Nanobody design against a phage tail assembly protein

The starting design is a 112-residue nanobody (VHH) that sits with all three CDR loops on a phage tail assembly protein from Alphaproteobacteria, or possibly one domain of it. All structures and binding effects described here come from computation, and none is measured.

Target sequence: MENAKNPAWLVENEDGSITVNYETRPPKIDGTDVKSLKMREPFVEDQLAADRASSNSAEAEITLISNLCEISPEAVRGLTMRQYSRLQTALSVFIG

Starting design: EVQLVESGGGLVQAGGSLRLSCVASGIDNISYNTAWYRQPPGNERDWVATIYLLRTSYADSVKGRFTVSRDNAKNTLYLQMNSLEPEDTATYYCWDGLFEIWGQGTLVTVSS

In silico complex, binder last:
């Protein structure tokens, strides 16, 4: 048995972005079930901008994910912890 | 099949130390969003510590006593537990955020 590839919920796109799929229990954003979110590749300036807009690291991460996924900070705050965890994992793939 | 296997649990006296290991198989590397949880007897599973984006964070109840680390060459996540207290008695689980899987758990019993 060879080592596993990325699970179906995480897709690394040709343009360097990552698509996060929510086939079950999709988040509801602005009244609509959202079955996927696309996270663009973060640059150093994305982190700096999020830090400038935020008073602590948790708020900075929400802002960063909001910008990278092009959803409102309120939409990010409205995610369940399980839904948010996938976005955290996607962000961590860019680092690893 | 992707699997996480914890080890290193056992019986230890209060004030003692243990080092838990979580070895991943079926994957190239443990993800960069990974954590330790624990389930005390008869209770819910509680968060203990996380490694995320190469930063570590800890539950208040274990700060200063527990240290989480990783060894990429061994595909292993560690939890160093010092100054153990009877309240630390639990089954300890590792978790990987990429595959969304848990290990089978390793039992830690701290006697007074």
């Amino acid at each position: 048995m060879e080592n596993a590839k990325n699970p179906a919920w995480l897709v690394e796109n040709e343009d360097g972005s990552i698509t996060v799929n929510y086939e079950t229990r999709p988040p509801k954003i602005d009244g609509t079930d959202v079955k996927s979110l696309k996270m663009r590749e973060p640059f150093v300036e994305d982190q700096l901008a999020a830090d400038r807009a935020s008073s602590n690291s948790a708020e900075a991460e929400i802002t960063l994910i909001s910008n990278l996924c092009e959803i409102s900070p309120e939409a990010v705050r409205g995610l369940t912890m399980r839904q948010y965890s996938r976005l955290q994992t996607a962000l961590s793939v860019f680092i690893g | 099949e992707v699997q996480l296997v914890e080890s290193g649990g056992g019986l230890v006296q209060a004030g003692g130390s243990l080092r838990l290991s979580c070895v991943a198989s079926g994957i190239d590397n443990i993800s960069y969003n990974t954590a330790w949880y624990r389930q005390p007897p008869g209770n819910e599973r509680d968060w203990v510590a996380t490694i995320y984006l190469l930063r570590t964070s800890y539950a208040d109840s274990v700060k200063g006593r527990f240290t989480v680390s990783r060894d990429n060459a061994k595909n292993t996540l560690y939890l160093q537990m010092n100054s153990l207290e009877p309240e630390d008695t639990a089954t300890y689980y590792c978790w990987d955020g990429l595959f969304e899987i848990w290990g089978q758990g390793t039992l830690v019993t701290v006697s007074s």

Numbering is sequential along each chain and follows no antibody scheme. CDR1 reaches the target's N-terminal loop at Asn3 and Ala4, as well as Thr89 and Gly96 near the C-terminus. CDR2 lies against helical residues Glu61, Gln88, Leu91, Ser92 and Ile95. CDR3 spans both ends of the target chain, from Ala4, Pro7, Trp9 and Leu10 to Arg86 and Thr89. Each mutant swaps one binder residue in the running best, which begins as the starting design.

Mutant 1. Phe99 to Trp, in CDR3, replaces a ring resting on target Ala4 and Pro7. The mutant is predicted to bind better and becomes the running best. Tryptophan keeps both contacts and adds target Lys5 and Asn6, so its broader ring probably helps by covering more of the N-terminal loop.

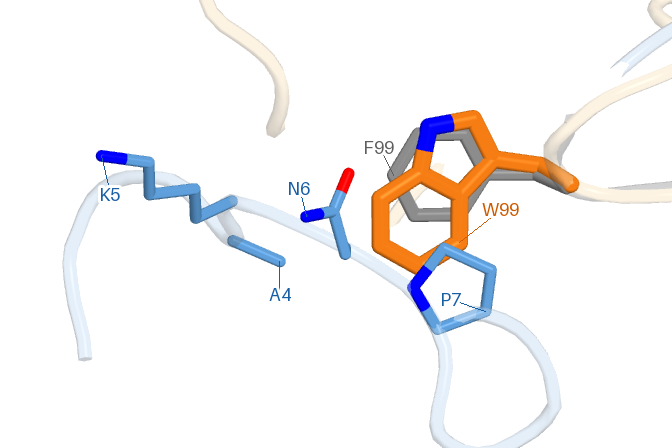
Phe99 to Trp beside target Ala4, Lys5, Asn6 and Pro7, with the old side chain gray, the new one orange and target residues blue. Here and below, any dashes link polar atoms that lie close in one sampled model; the text counts only contacts that most of the models share.

Mutant 2. Tyr52 to Arg changes a CDR2 residue that hydrogen-bonds to target Glu61 and lies against Glu61, Gln88 and Ser92. The swap is predicted to impair binding greatly. Arginine forms a salt bridge with Glu61 and still meets Gln88, but leaves Ser92. Binder Leu53 and Leu54 also lose target Leu91 and Ile95, respectively. The charge pair apparently cannot replace the ring's fit.

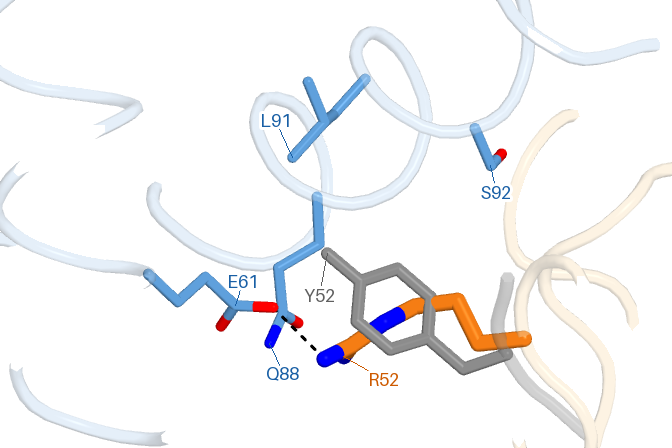
Tyr52 to Arg with target Glu61, Gln88, Leu91 and Ser92.

Mutant 3. Glu100 to Pro alters a CDR3 residue that touches target Trp9 and Arg86 and forms a salt bridge with the latter. This mutant is predicted to bind far worse. No reliable binding arrangement emerges. Proline removes the charge and restricts the backbone, and either could be responsible.

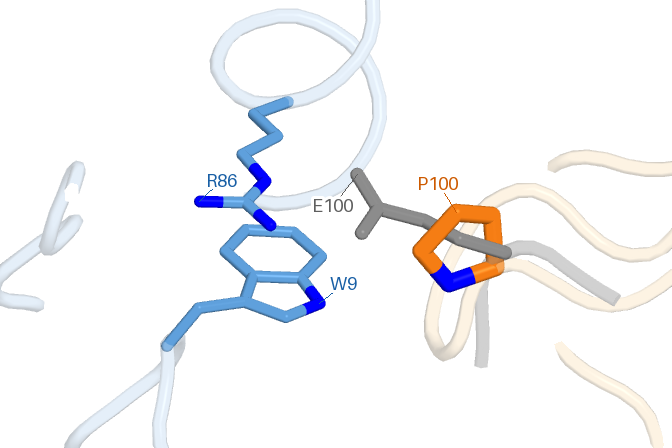
Glu100 to Pro, overlaid on the earlier design's pose, near target Trp9 and Arg86.

Mutant 4. Leu54 to Thr puts a smaller, polar residue where CDR2 touches target Ile95. The swap is predicted to improve binding and joins Trp99 in the running best. Threonine makes no lasting target contact, but its neighbours rearrange. Binder Tyr52 leaves Glu61 to hydrogen-bond with the Gln88 backbone, binder Arg55 gains a salt bridge with Glu61, and binder Leu53 loses Leu91. The benefit is probably indirect, arising from how the loop settles.

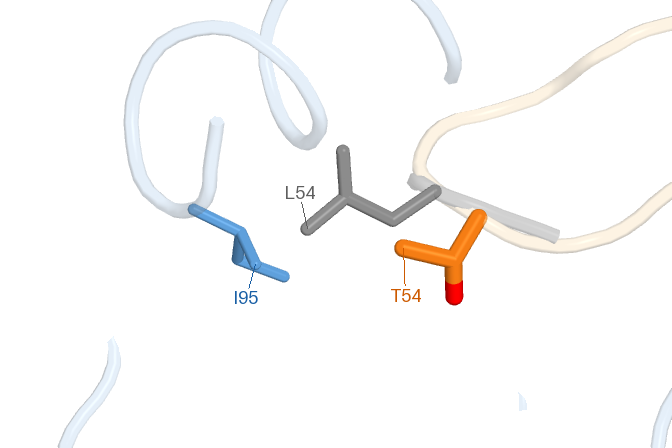
Leu54 to Thr beside target Ile95.

Mutant 5. Asn33 to Arg lengthens a CDR1 side chain that rests against target Thr89 and hydrogen-bonds to it. Predicted binding is far worse. The complex cannot be modelled with confidence, perhaps because a long, charged residue does not fit against the helix here.

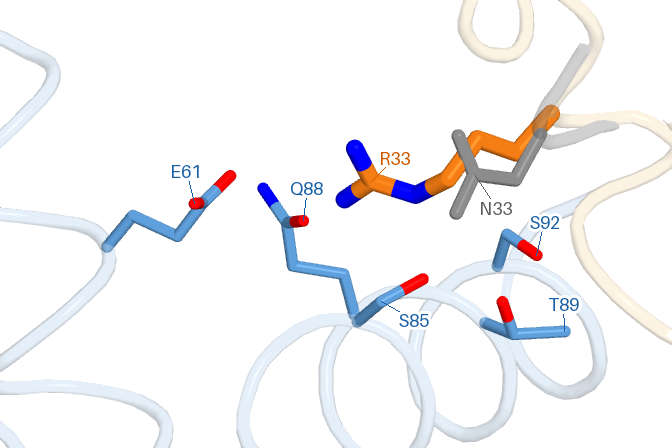
Asn33 to Arg, overlaid on the earlier design's pose, with target Glu61, Ser85, Gln88, Thr89 and Ser92.

Mutant 6. Asn33 to Tyr places an aromatic ring at the same hydrogen-bonding site by target Thr89. It is predicted to impair binding severely. Tyrosine touches target Ser85, Gln88 and Thr89 and hydrogen-bonds to Gln88, but the Thr89 hydrogen bond and binder Arg55's salt bridge disappear. Wider contact seems a poor substitute for asparagine's specific fit.

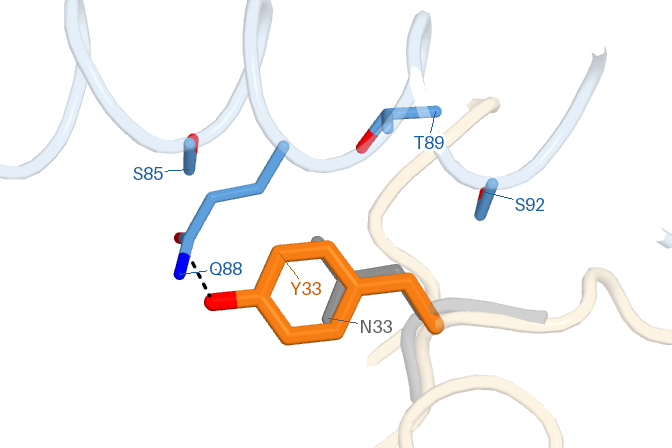
Asn33 to Tyr with target Ser85, Gln88, Thr89 and Ser92.

Mutant 7. Thr56 to Ile changes a CDR2 residue with no persistent target contact. The mutant is predicted to bind about as well as the running best, which is retained. Isoleucine also stays clear of the target, which likely explains the tolerance. A backbone hydrogen bond from binder Ile27 to target Asn3 drops out at no evident cost.

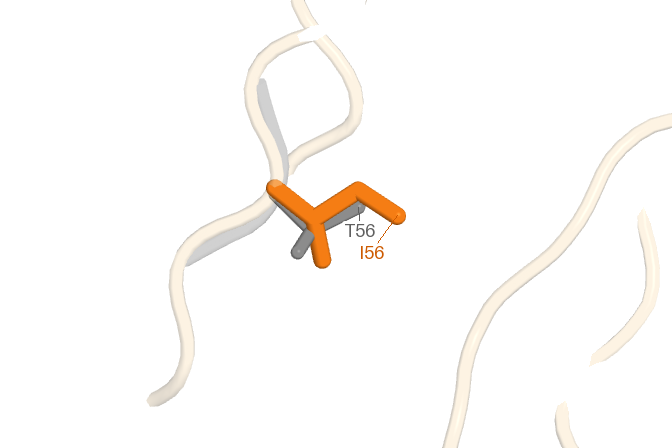
Thr56 to Ile, with no target residue near enough to draw.

Mutant 8. Gly97 to Asn adds a side chain where the CDR3 backbone hydrogen-bonds to target Thr89. The result is predicted to bind worse. Asparagine bonds to target Ser85 instead. Binder Tyr52 shifts from the Gln88 backbone to Glu61, and binder Glu100 lies less closely against Arg86. A side chain may keep this backbone from approaching the helix.

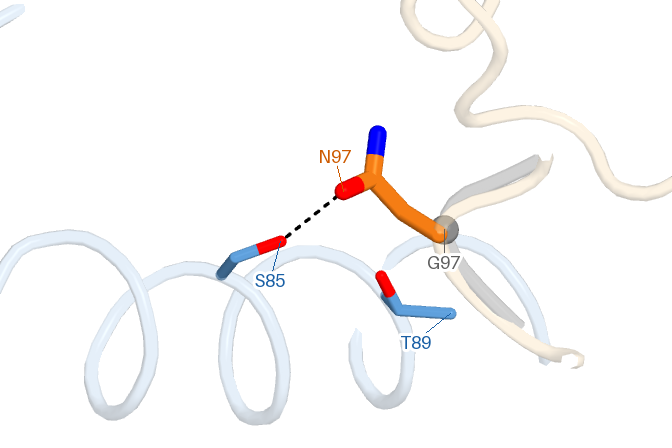
Gly97 to Asn near target Ser85 and Thr89.

Mutant 9. Tyr52 to Asn shortens the residue that now touches target Gln88 and Ser92 and bonds to the Gln88 backbone. The swap is predicted to impair binding heavily. Asparagine hydrogen-bonds only to Glu61. In CDR1, binder Tyr32 and Asn33 gain bonds to target Ser92 and Ser85, respectively, while Gly26, Ile27 and Asp28 lose theirs to the N-terminal loop. The ring may help position the whole binder.

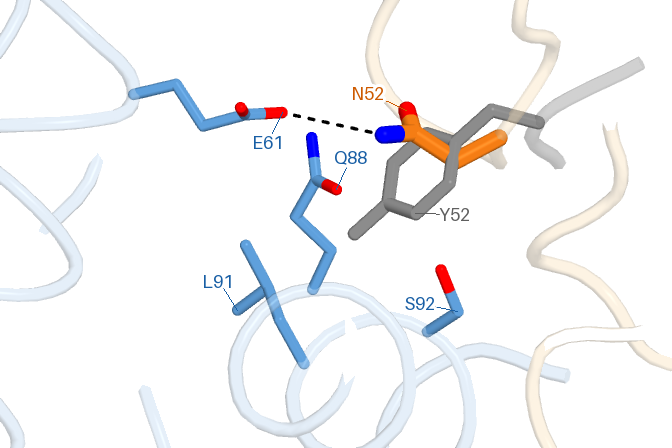
Tyr52 to Asn with target Glu61, Gln88, Leu91 and Ser92.

Mutant 10. Leu53 to Ala trims a CDR2 side chain lying against target Ser92 and Ile95. This mutant is predicted to bind worse. Alanine retains only Ile95, and binder Arg55 loses its salt bridge. Leucine's nonpolar bulk probably both covers the helix and steadies the loop.

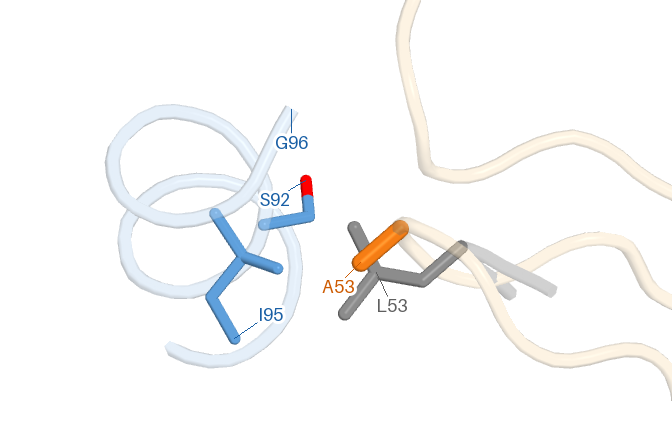
Leu53 to Ala near target Ser92, Ile95 and Gly96.

Mutant 11. Gly97 to Ser puts a small hydroxyl side chain at the backbone contact with target Thr89. The swap is predicted to impair binding. Serine only grazes target Trp9, Ser85 and Thr89, without the backbone hydrogen bond, and binder Tyr52 regains contact with Glu61. As with asparagine, the position seems to need glycine's small size or flexibility.

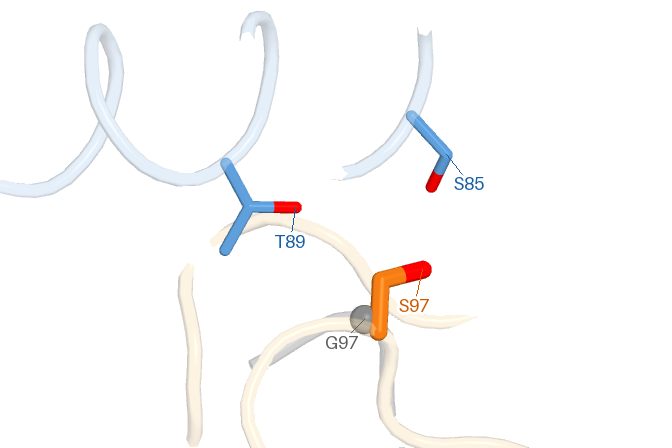
Gly97 to Ser near target Ser85 and Thr89.

Mutant 12. Asn33 to Asp exchanges the amide bonded to target Thr89 for a similarly sized carboxylate. The mutant is predicted to bind much worse. Its placement on the target is uncertain. Size alone cannot explain this, so the added charge or the missing hydrogen-bond donor may be the cause.

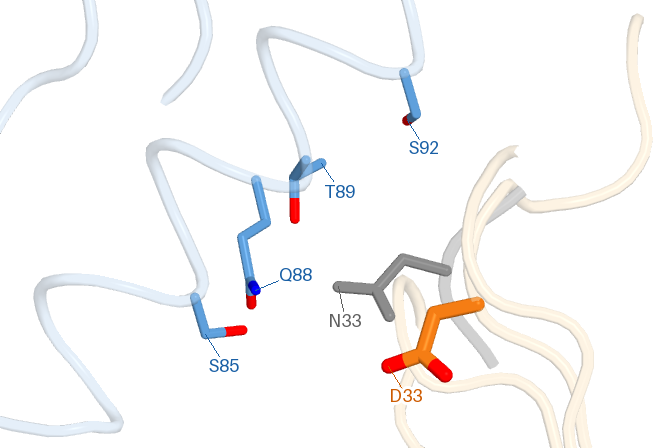
Asn33 to Asp, overlaid on the earlier design's pose, with target Ser85, Gln88, Thr89 and Ser92.

Mutant 13. Trp99 to Phe restores the original residue where tryptophan covers target Ala4 through Pro7. The reversal is predicted to impair binding. Lys5 and Asn6 are released, although binder Asp28 draws closer to target Asn3. The larger ring's coverage evidently still matters with Thr54 present.

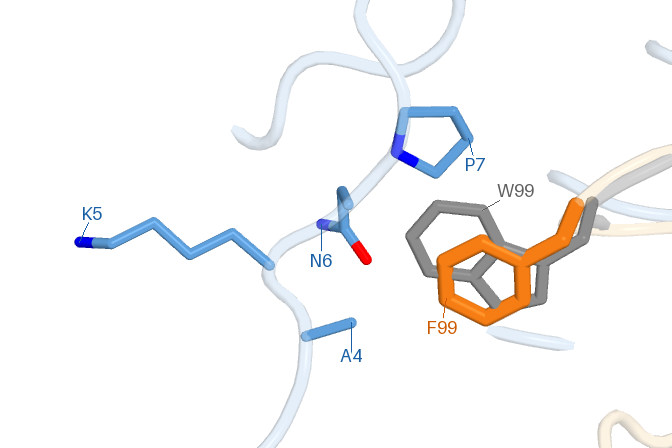
Trp99 to Phe beside target Ala4, Lys5, Asn6 and Pro7.

Mutant 14. Tyr32 to Phe removes the hydroxyl from a CDR1 ring resting on target Gly96. This version is predicted to bind worse. Phenylalanine keeps the same contact and nothing else changes, so the contacts do not explain the loss.

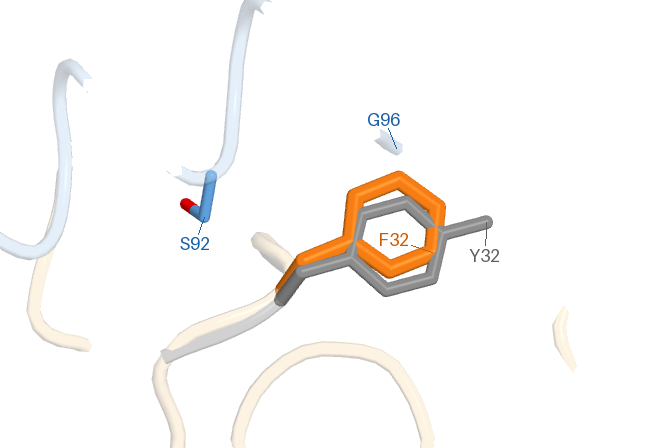
Tyr32 to Phe near target Ser92 and Gly96.

Mutant 15. Tyr52 to Arg returns, now with Thr54 present and the tyrosine against target Gln88 and Ser92. It is predicted to bind far worse. Arginine touches Gln88 and pairs with Glu61, but binder Arg55 loses that same partner. One salt bridge thus seems merely to replace another, while the Ser92 contact and the Gln88 backbone bond are lost.

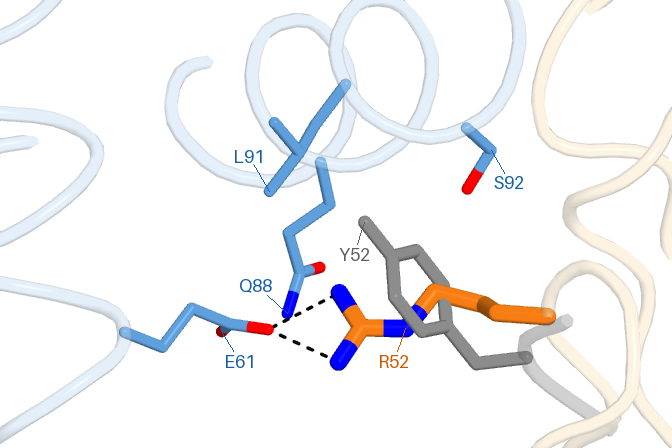
Tyr52 to Arg with target Glu61, Gln88, Leu91 and Ser92.

Mutant 16. Trp99 to Leu sets an aliphatic side chain in place of the ring spanning target Ala4 through Pro7. The swap is predicted to impair binding drastically. The modelling gives no dependable complex. Tryptophan, phenylalanine and leucine fall in that order, suggesting that this loop favors a broad, flat surface.

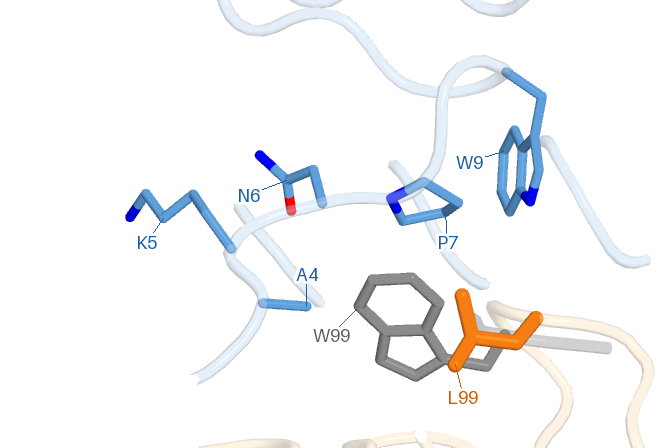
Trp99 to Leu, overlaid on the earlier design's pose, with target Ala4, Lys5, Asn6, Pro7 and Trp9.

Mutant 17. Asn33 to Leu replaces the hydrogen-bond partner of target Thr89 with a nonpolar residue of similar size. The mutant is predicted to bind far worse. Leucine meets target Ser85 and Gln88 but leaves Thr89. Taken with the other swaps here, this points to a need for a compact, neutral, polar side chain.

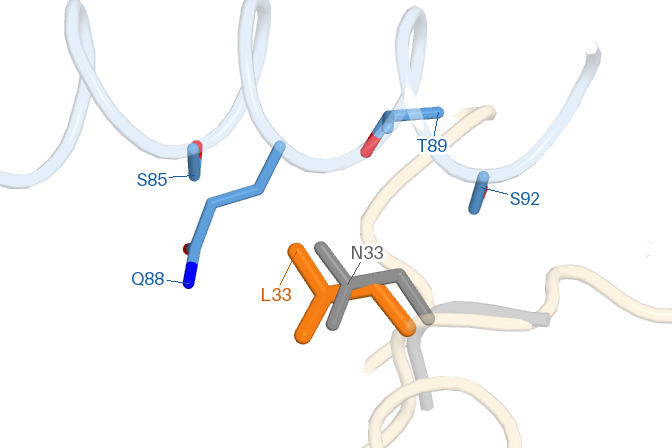
Asn33 to Leu with target Ser85, Gln88, Thr89 and Ser92.

Mutant 18. Leu98 to Val shortens a CDR3 residue that nestles among target Pro7, Trp9, Leu10 and Thr89 and makes a backbone hydrogen bond to Trp9. It is predicted to impair binding sharply. Valine keeps only Pro7, and CDR1 loses its bonds to target Asn3 and Ala4. Binder Asn33, Trp47 and Tyr52 gain contacts with target Ser85, Met81 and Glu61, respectively. The binder probably shifts because valine cannot fill this largely hydrophobic site.

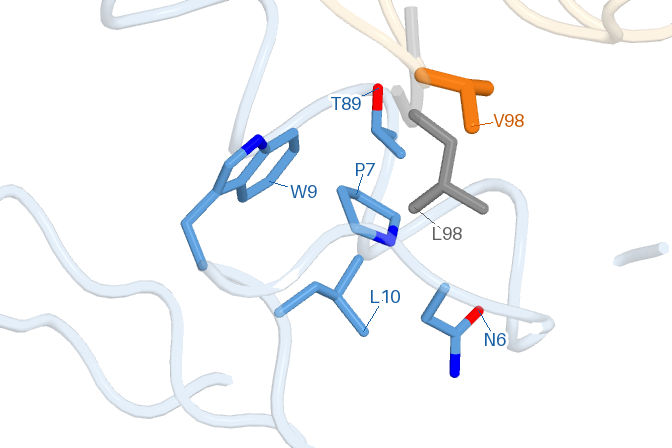
Leu98 to Val with target Asn6, Pro7, Trp9, Leu10 and Thr89.

The overall best is mutant 4, carrying Phe99 to Trp and Leu54 to Thr. It is predicted to bind better than the starting design, and its interface is modelled with confidence.

Final design: EVQLVESGGGLVQAGGSLRLSCVASGIDNISYNTAWYRQPPGNERDWVATIYLTRTSYADSVKGRFTVSRDNAKNTLYLQMNSLEPEDTATYYCWDGLWEIWGQGTLVTVSS

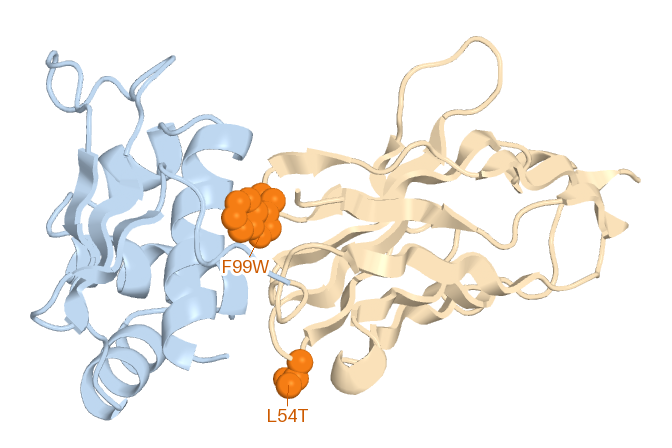
The final complex, with the target pale blue, the binder pale orange and side chains that differ from the start shown as orange spheres.

The predictions favor a binder that holds the target's N-terminal loop and C-terminal helix together. CDR3 does best with a broad aromatic at 99 over target Ala4 through Pro7, leucine at 98 between the two segments, and glutamate at 100 facing target Arg86. Target Thr89 is best met by the Gly97 backbone and the small neutral amide of Asn33. Further along the helix, the preferred binder residues are Tyr52 against Gln88 and Ser92, Leu53 against Ser92 and Ile95, and Tyr32 at Gly96. Smaller, polar Thr54 is favored over leucine and accompanies a salt bridge from binder Arg55 to target Glu61, while position 56 tolerates isoleucine.

The predictions argue against side chains at 97, proline at 100, smaller residues at 53, 98 or 99, and removing the hydroxyl at 32. They also disfavor bulk, charge or a nonpolar residue at 33, and giving up the ring at 52 for a polar bond to Glu61.